A binder for this site on the PTS EIIA type-4 domain-containing protein has to cover a largely nonpolar surface, rich in methionine and isoleucine, while accommodating the glutamates and exposed backbone groups around it. Burying hydrocarbon releases water, but any polar group buried along with it needs a new partner.

The target sequence is: MKAILLVTHSTMCEGVKASCEMIIGQKENLYTCSLTEEGVDNFRVHLAAIIEKLEKEYKEVIIVTDIPNATPYNECYRYILSHKDSHLCLISGMNLAMVIELGMMSSLDMEMKQLVDQVIETGKISICSL

The starting design, a helical minibinder of 66 residues, is: SAAIEEAVEKLRILAEVNEVTEKQYLNFIDYMSGLIAVKYGLTPEEKQRVVDAMQEELPRILAAQS

The predicted pose of the binder on its target:
């Protein structure tokens, strides 16, 4: 089983987790970390702590951020660059379909690259207009 | 059909990987039929056949979990 860490500005990650669990049931491997108005210093400390905890409890951790190249994304990327032995993967551009796909597939014995590619494709499929 | 096969397979995967209530299965059928309809470009009638197929499978899944 892989861990899933949702990392966003404010409570977006909490809302997406709630919507995901409404649809597929409660997921014990689904975690959140919010950048709040308390600031980047507190966020950085909490982010590092939860990633370290998840790496100990799960072999592999998939991190999903809201927007590429913003603070949540950059702090996750910085952590990954400074911890080259880690089994971390970083995906950005979070939407509900991506998180539901992760919630279902993270419990299967699937290679990280295959899982990430499938999640990104599902996320793109869910984006449409009339 | 590929759309029905994928939808029913996703429903079976959900049942395998998580503890899910009947209400959550109904929410999943609504969600998955929508996603599959976009993926395969389904008409409303084709989407309804996907819904029907998943609803037909659900009693078997619920019986296996009892």
């Amino acid at each position: 089983m892989k861990a899933i860490l949702l990392v966003t500005h404010s409570t977006m990650c909490e809302g997406v987790k709630a919507s995901c669990e409404m649809i597929i049931g409660q997921k014990e491997n689904l975690y959140t970390c919010s950048l709040t108005e308390e600031g980047v210093d507190n966020f950085r400390v909490h982010l590092a702590a939860i990633i370290e905890k998840l790496e100990k409890e799960y072999k592999e951790v998939i991190i999903v951020t809201d927007i590429p190249n913003a603070t949540p994304y950059n702090e996750c990327y910085r952590y990954i660059l400074s911890h080259k032995d880690s089994h971390l993967c970083l995906i950005s551009g979070m939407n509900l379909a991506m998180v539901i796909e992760l919630g279902m597939m993270s419990s299967l014995d699937m290679e990280m690259k295959q899982l990430v590619d499938q999640v990104i494709e599902t996320g793109k499929i869910s984006i449409c207009s009339l | 059909s590929a759309a029905i096969e994928e939808a029913v397979e996703k429903l079976r995967i959900l049942a395998e990987v998580n503890e899910v209530t009947e209400k959550q299965y109904l929410n999943f059928i609504d969600y998955m039929s929508g996603l599959i309809a976009v993926k395969y470009g389904l008409t409303p009638e084709e989407k309804q056949r996907v819904v029907d197929a998943m609803q037909e499978e659900l009693p078997r899944i619920l019986a296996a979990q009892s």

The binder's first two helices and their connecting loop face three stretches of the target: Glu21 to Lys27, Ala97 to Leu108, and Thr122 to Cys128. All structures and binding effects described here are inferred by computation, and none is measured. Each round makes two swaps in the reference, meaning the best design so far, and they are carried forward only if the variant surpasses it.

## Round 1

Asn18Arg replaces a loop residue that hydrogen-bonds to the backbone of target Ile24, Gly25 and Gln26, while Tyr31Leu removes a helix 2 ring lying against target Ile23 and Ile100. The pair is computed to be strongly unfavorable. No reliable bound arrangement emerges, so the cause could be the lost amide, the lost ring or both.

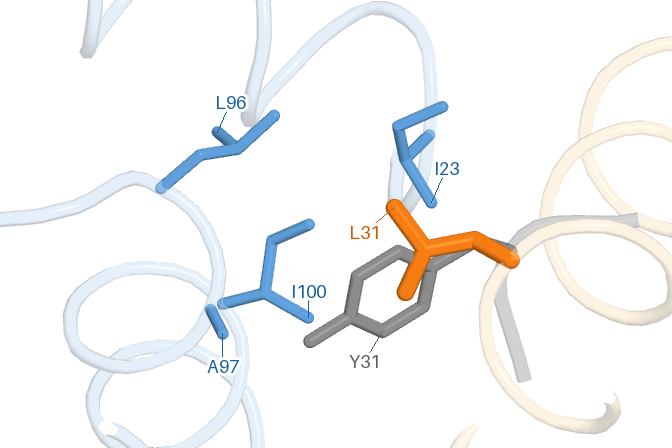
Tyr31Leu is shown with the old side chain in gray, the new one in orange, and target Ile23, Leu96, Ala97 and Ile100 in blue. Dashes in these pictures mark polar contacts in a single prediction; the discussion ignores those that don't recur across predictions.

## Round 2

Glu19Ala changes a loop residue that grazes target Gly25, and Gln24Ser shortens a helix 2 residue resting on the same glycine. This variant is inferior by the score. Ala19 has no lasting contact, and Ser24 only brushes target Met22, Ile23 and Gly25, suggesting that serine may be too short here.

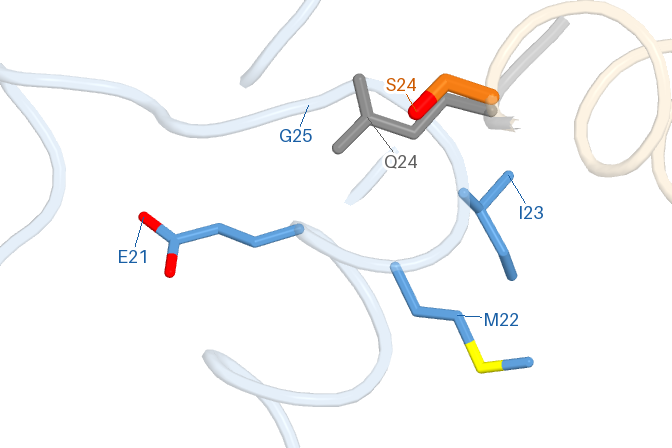
Gln24Ser is shown beside target Glu21, Met22, Ile23 and Gly25.

## Round 3

Lys10Arg is combined with Lys39Phe. In helix 1, Lys10 forms a salt bridge with target Glu101 and lies along Met104 and Met105; in helix 2, Lys39 touches target Ile125. The swaps are predicted to be very harmful, and the binder can no longer be placed with confidence. Arginine preserves the charge, so its broader shape or the new ring at position 39 may be responsible.

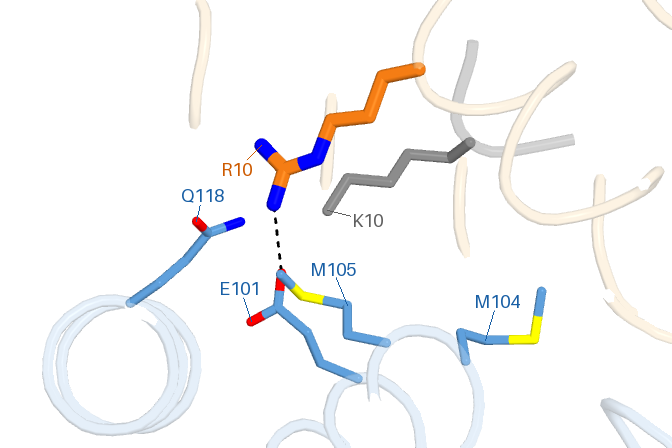
Lys10Arg appears with target Glu101, Met104, Met105 and Gln118.

## Round 4

Val20Leu enlarges a loop residue that just reaches target Ile24, and Tyr31Trp enlarges the ring on target Ile23 and Ile100. Together they are computed to be unfavorable. Leu20 settles against target Ile24 and Trp31 adds target Ala97, but binder Val38 loses target Ile125. The extra bulk may shift helix 2, trading one contact for another.

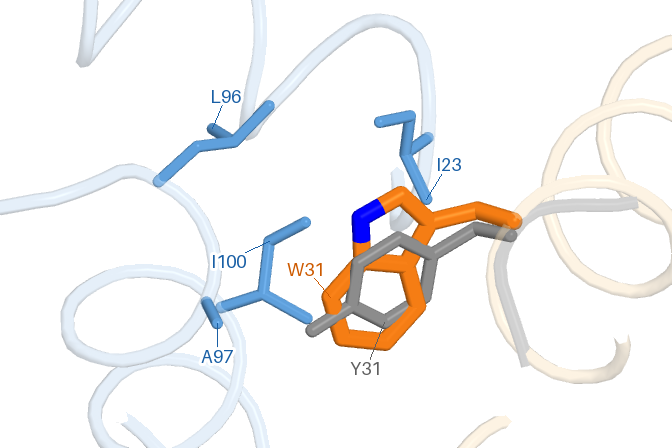
Tyr31Trp is drawn against target Ile23, Leu96, Ala97 and Ile100.

## Round 5

Glu19Gly removes the side chain near target Gly25, and Tyr31His changes the ring covering target Ile23 and Ile100. By the score, the result is far inferior. Gly19 makes no stable contact, while His31 keeps both partners and adds target Ala97. Binder Ile13 and Asn27 gain target Leu108 and Ile23 respectively, but binder Val17 loses target Met104, Ser107 and Leu108. A looser loop may unsettle helix 1, and the more polar histidine may suit the isoleucines poorly.

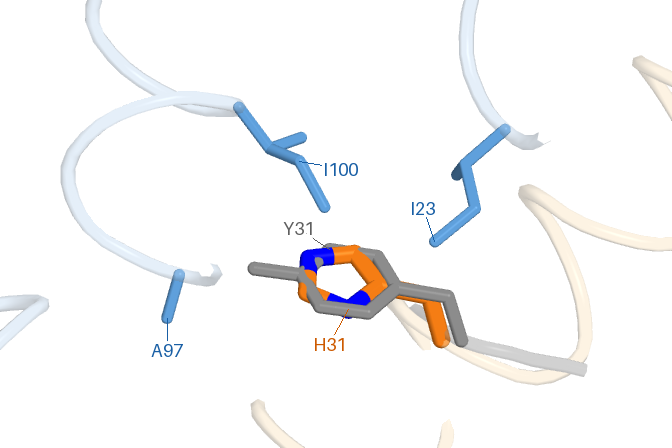
Tyr31His is shown among target Ile23, Ala97 and Ile100.

## Round 6

Val17Pro alters the end of helix 1, where valine meets target Met104, Ser107 and Leu108, and Gln24Asp alters the contact with target Gly25. The combination is predicted to be severely harmful. Pro17 disengages and Asp24 merely skims target Ile23. Binder Asn18 also loses its bonds to target Ile24 and Gln26, and binder Phe28 leaves target Ile23. Proline, which lacks an amide hydrogen, plausibly distorts the helix end, although the new charge could contribute.

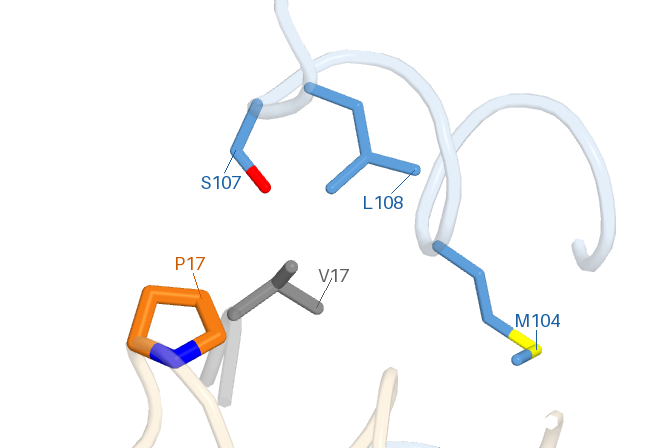
Val17Pro is shown facing target Met104, Ser107 and Leu108.

## Round 7

Glu19Pro, at the light contact with target Gly25, accompanies Phe28Leu in helix 2, where the ring spans target Ile23, Ile24 and Met104. The change is computed to be unfavorable. Pro19 has no regular partner and Leu28 retains only target Ile23, while binder Val17 and Val38 lose target Met104 and Ile125 respectively. Leucine seems too small to bridge the two target stretches.

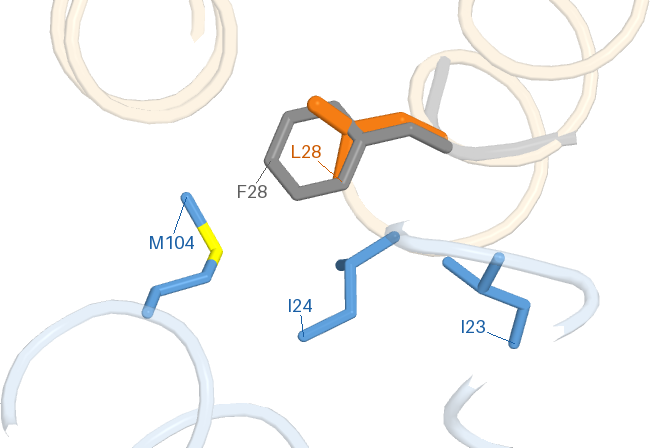
Phe28Leu appears beside target Ile23, Ile24 and Met104.

## Round 8

Val20Ala trims the loop near target Ile24, and Phe28Val replaces the ring on target Ile23, Ile24 and Met104. The variant is greatly inferior by the score and yields no dependable complex. Valine is shorter still than leucine and less suited to a helix, so it may leave a central cavity, with the loop swap possibly adding to the loss.

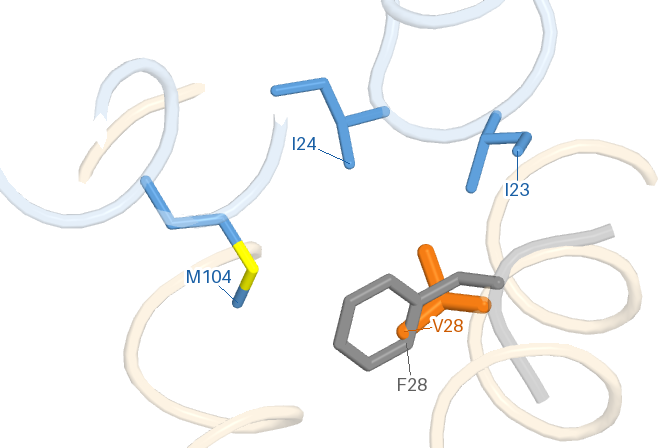
Phe28Val is drawn with target Ile23, Ile24 and Met104.

## Round 9

Phe28Arg and Leu35Arg put charges on helix 2, where Phe28 covers target Ile23, Ile24 and Met104 and Leu35 touches target Ser126. They are predicted to be highly harmful. The binding geometry becomes uncertain, probably because stripping water from charged groups is costly on so nonpolar a surface.

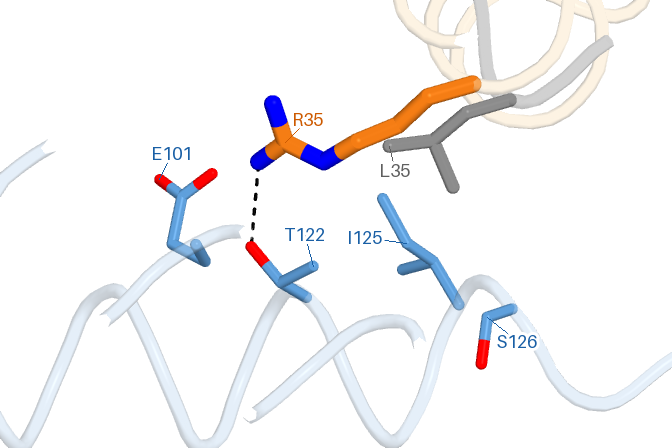
Leu35Arg is shown near target Glu101, Thr122, Ile125 and Ser126.

## Round 10

Leu35Phe and Val38Arg lie late in helix 2, where Leu35 meets target Ser126 and Val38 meets target Ile125 and Cys128. This pair is computed to be favorable, and the variant becomes the reference. Phe35 rests on target Thr122 and Ile125. Arg38 keeps valine's partners and hydrogen-bonds to the backbone of target Ile125 and Ile127. Either the broader ring or arginine's combination of a nonpolar stem and a donor tip could explain the gain.

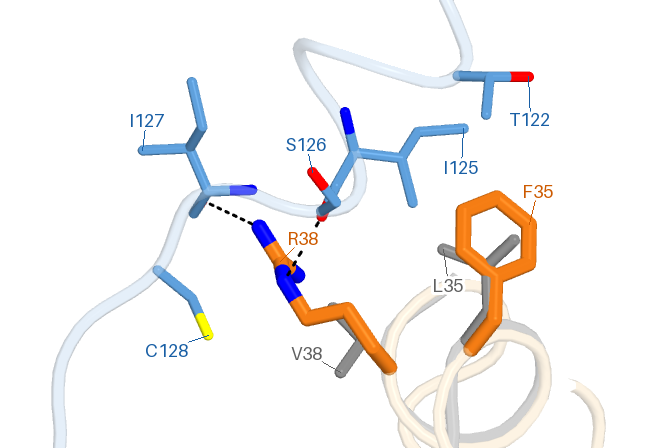
Val38Arg and Leu35Phe are shown with target Thr122 and Ile125 through Cys128.

## Round 11

Val20Ser changes the marginal contact with target Ile24, and Tyr31Lys replaces a ring that now touches target Ala97 as well as Ile23 and Ile100. Their joint effect is computed to be very unfavorable, with no trustworthy placement of the binder. A flexible, charged chain is probably a poor substitute for a flat ring on this patch.

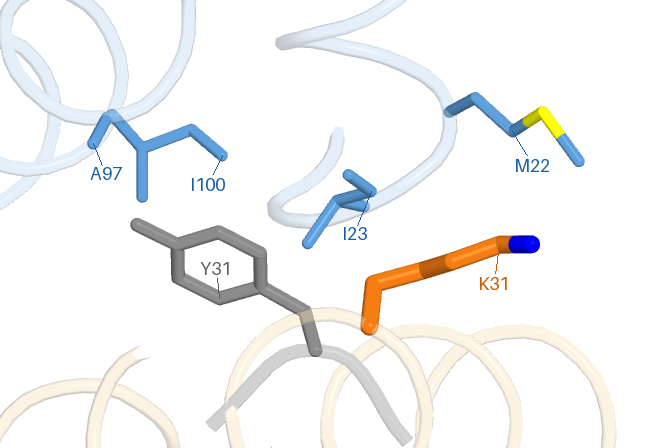
Tyr31Lys, laid onto the earlier design's pose, appears with target Met22, Ile23, Ala97 and Ile100.

## Round 12

Leu14Ile moves the branch point of a helix 1 residue touching target Ile24, and Tyr31Gly removes the side chain over target Ile23, Ala97 and Ile100. The design is far inferior by the score. Its contacts cannot be assigned reliably, but glycine would be expected both to uncover the patch and to weaken helix 2.

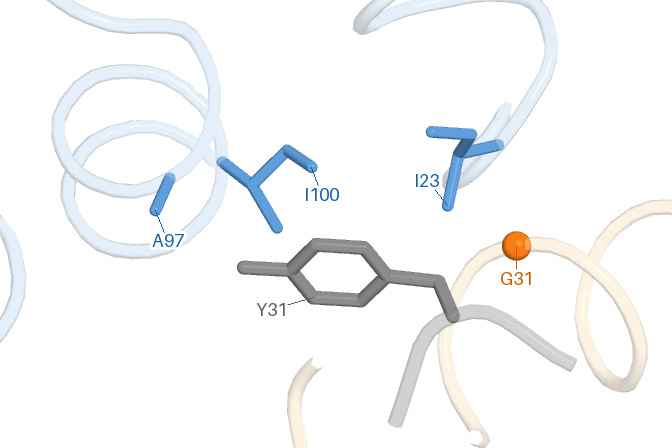
Tyr31Gly is shown next to target Ile23, Ala97 and Ile100.

## Round 13

Val20Pro affects the loop residue skimming target Ile24, and Gln24Asn shortens the side chain on target Gly25 by one methylene. The swaps are predicted to be helpful, and both enter the reference. Pro20 remains a slight contact, whereas Asn24 hydrogen-bonds to the backbone of target Glu21 and Met22 and lies against Ile24 and Gly25. Binder Asn27 also gains packing with target Met22 and Ile23. The shorter amide appears well placed, and proline may stiffen the loop, but their contributions cannot be separated.

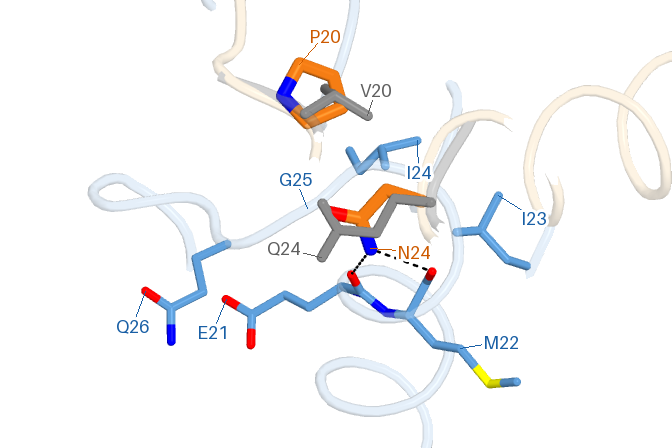
Gln24Asn and Val20Pro are drawn along target Glu21 through Gln26.

## Round 14

Leu26Gln in helix 2 and Asp52Glu in helix 3 change residues with no persistent target contact. They are predicted to be harmless but bring no gain, so the reference stands. Neither new side chain engages the target, which probably explains the indifference.

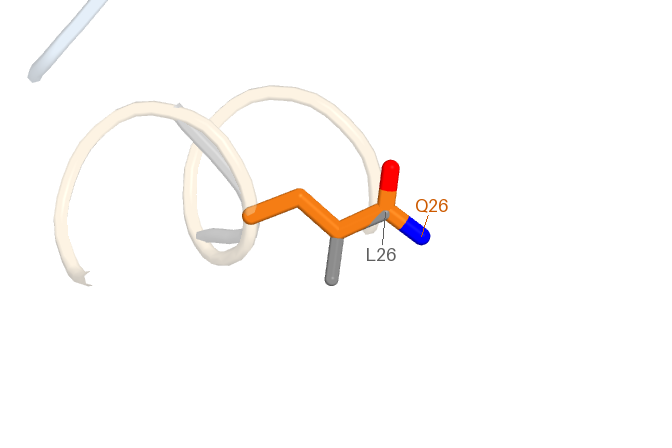
Leu26Gln is shown with no target residue close enough to draw.

## Round 15

Asn27Arg replaces a helix 2 residue that bonds to the backbone of target Met22 and touches Met22 and Ile23, while Ala63Glu lies off the interface in helix 3. The variant is about level with the reference by the score and is not retained. Arg27 preserves the interactions with target Met22 but not Ile23, and Glu63 stays unengaged. Binder Asn24 loses its bond to target Glu21 and binder Tyr31 loses target Ala97, so these contacts may be dispensable.

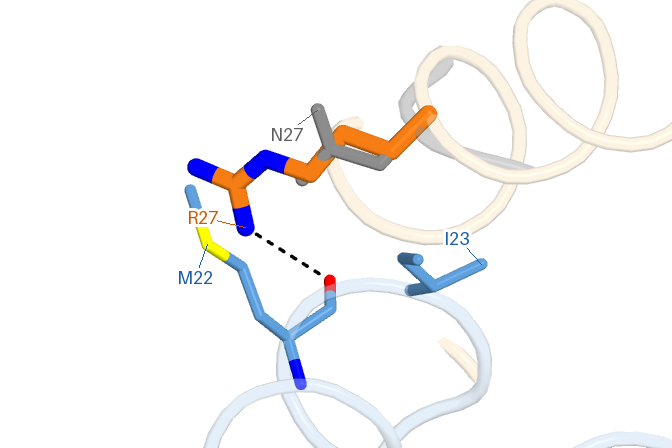
Asn27Arg appears beside target Met22 and Ile23.

## Round 16

Val17Phe adds a ring where valine meets target Met104, Ser107 and Leu108, and Phe35Val removes the ring on target Thr122 and Ile125. The exchange is computed to be strongly unfavorable. Phe17 misses target Met104, and Val35 falls out of contact. Binder Asn18 trades its backbone bonds with target Ile24 and Gln26 for one to target Lys27; binder Leu14 gains target Met104, and binder Asn27 loses packing on target Met22. Crowding at position 17 and a gap at 35 are both plausible causes.

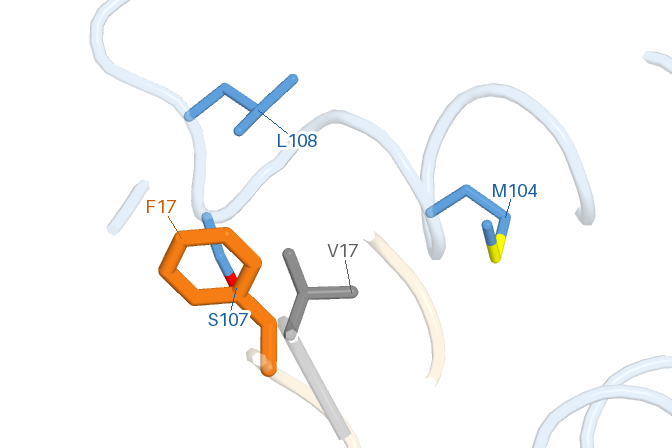
Val17Phe is shown against target Met104, Ser107 and Leu108.

## Round 17

Leu26Gln, away from the interface, is now paired with Asn27Arg, at the contact with target Met22 and Ile23. The combination is predicted to be harmless, leaving the reference unchanged. Gln26 finds no partner, and binder Asn24 loses its bond to target Glu21 and its contact with Gly25. Arg27 again holds target Met22 by packing and a backbone bond, which may be all this position requires.

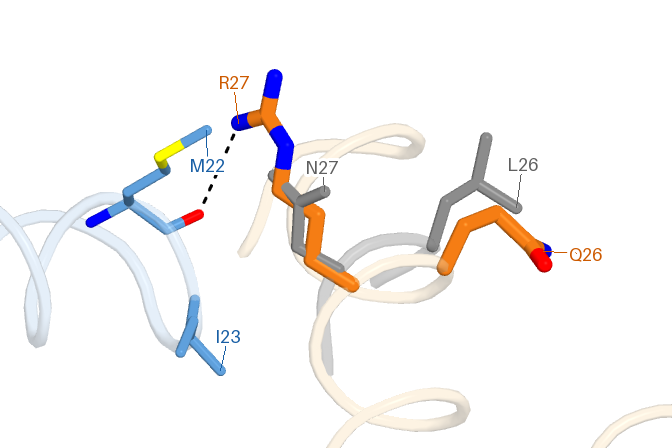
Asn27Arg and Leu26Gln are drawn with target Met22 and Ile23.

## Round 18

Asn18Ser shortens the residue bonded to the backbone of target Ile24 and Gln26. Arg38Val reverts the residue that bonds to target Ile125 and Ile127 and touches Ile125 and Cys128. The pair is computed to be roughly neutral and is not adopted. Ser18 keeps the bond to target Ile24, and Val38 touches only target Cys128. The backbone of binder Val17 gains a bond to target Lys27 and binder Phe35 adds target Ser126, while binder Asn24 loses target Gly25. The gains may offset the losses, or arginine's bonds may contribute little.

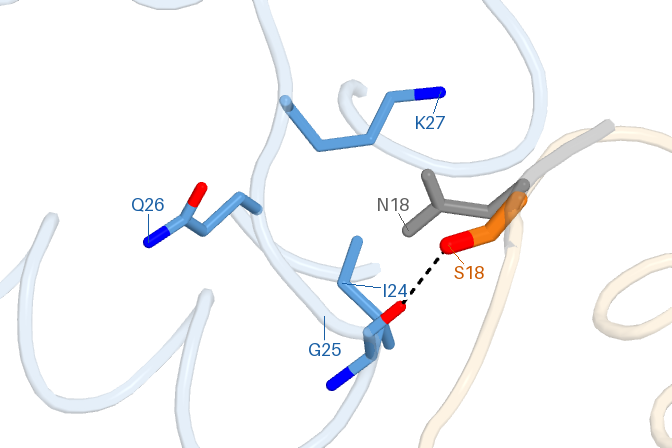
Asn18Ser is shown alongside target Ile24, Gly25, Gln26 and Lys27.

## What the target asks of a binder

The best design overall carries Val20Pro, Gln24Asn, Leu35Phe and Val38Arg. It is superior to the start by the score, and its interface is predicted with confidence.

Its sequence is: SAAIEEAVEKLRILAEVNEPTEKNYLNFIDYMSGFIARKYGLTPEEKQRVVDAMQEELPRILAAQS

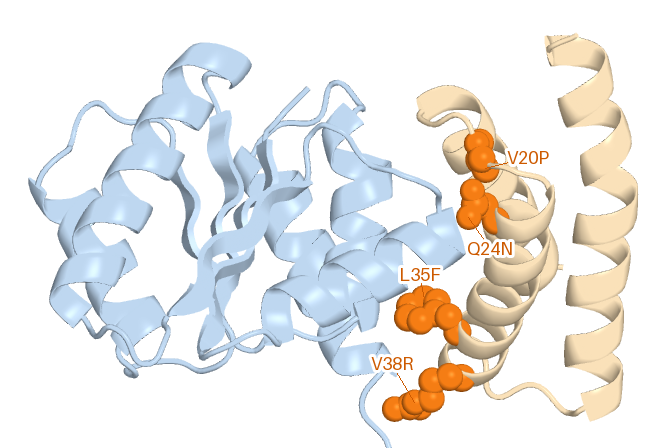
The whole final complex shows the target in pale blue, the binder in pale orange, and side chains that differ from the start as orange spheres.

Because every swap has a companion, preferences at single positions remain inferences. The predictions favor an aromatic ridge on binder helix 2: Phe28 across target Ile23, Ile24 and Met104, Tyr31 on target Ile23, Ala97 and Ile100, and Phe35 on target Thr122 and Ile125. Binder Ile13, Leu14 and a compact Val17 extend the nonpolar face, with Lys10 paired to target Glu101 and Lys39 against target Ile125.

Around this core, the predictions favor hydrogen bonds to the target backbone, supplied by binder Asn18, Asn24, Asn27 and Arg38, with proline accepted at loop position 20. There is latitude here, since arginine at 27 is tolerated, as is serine at 18 together with valine at 38. The designs to avoid are those that shrink or charge the aromatic ridge, exchange Tyr31 even for another ring, or place proline or a bulky ring at position 17.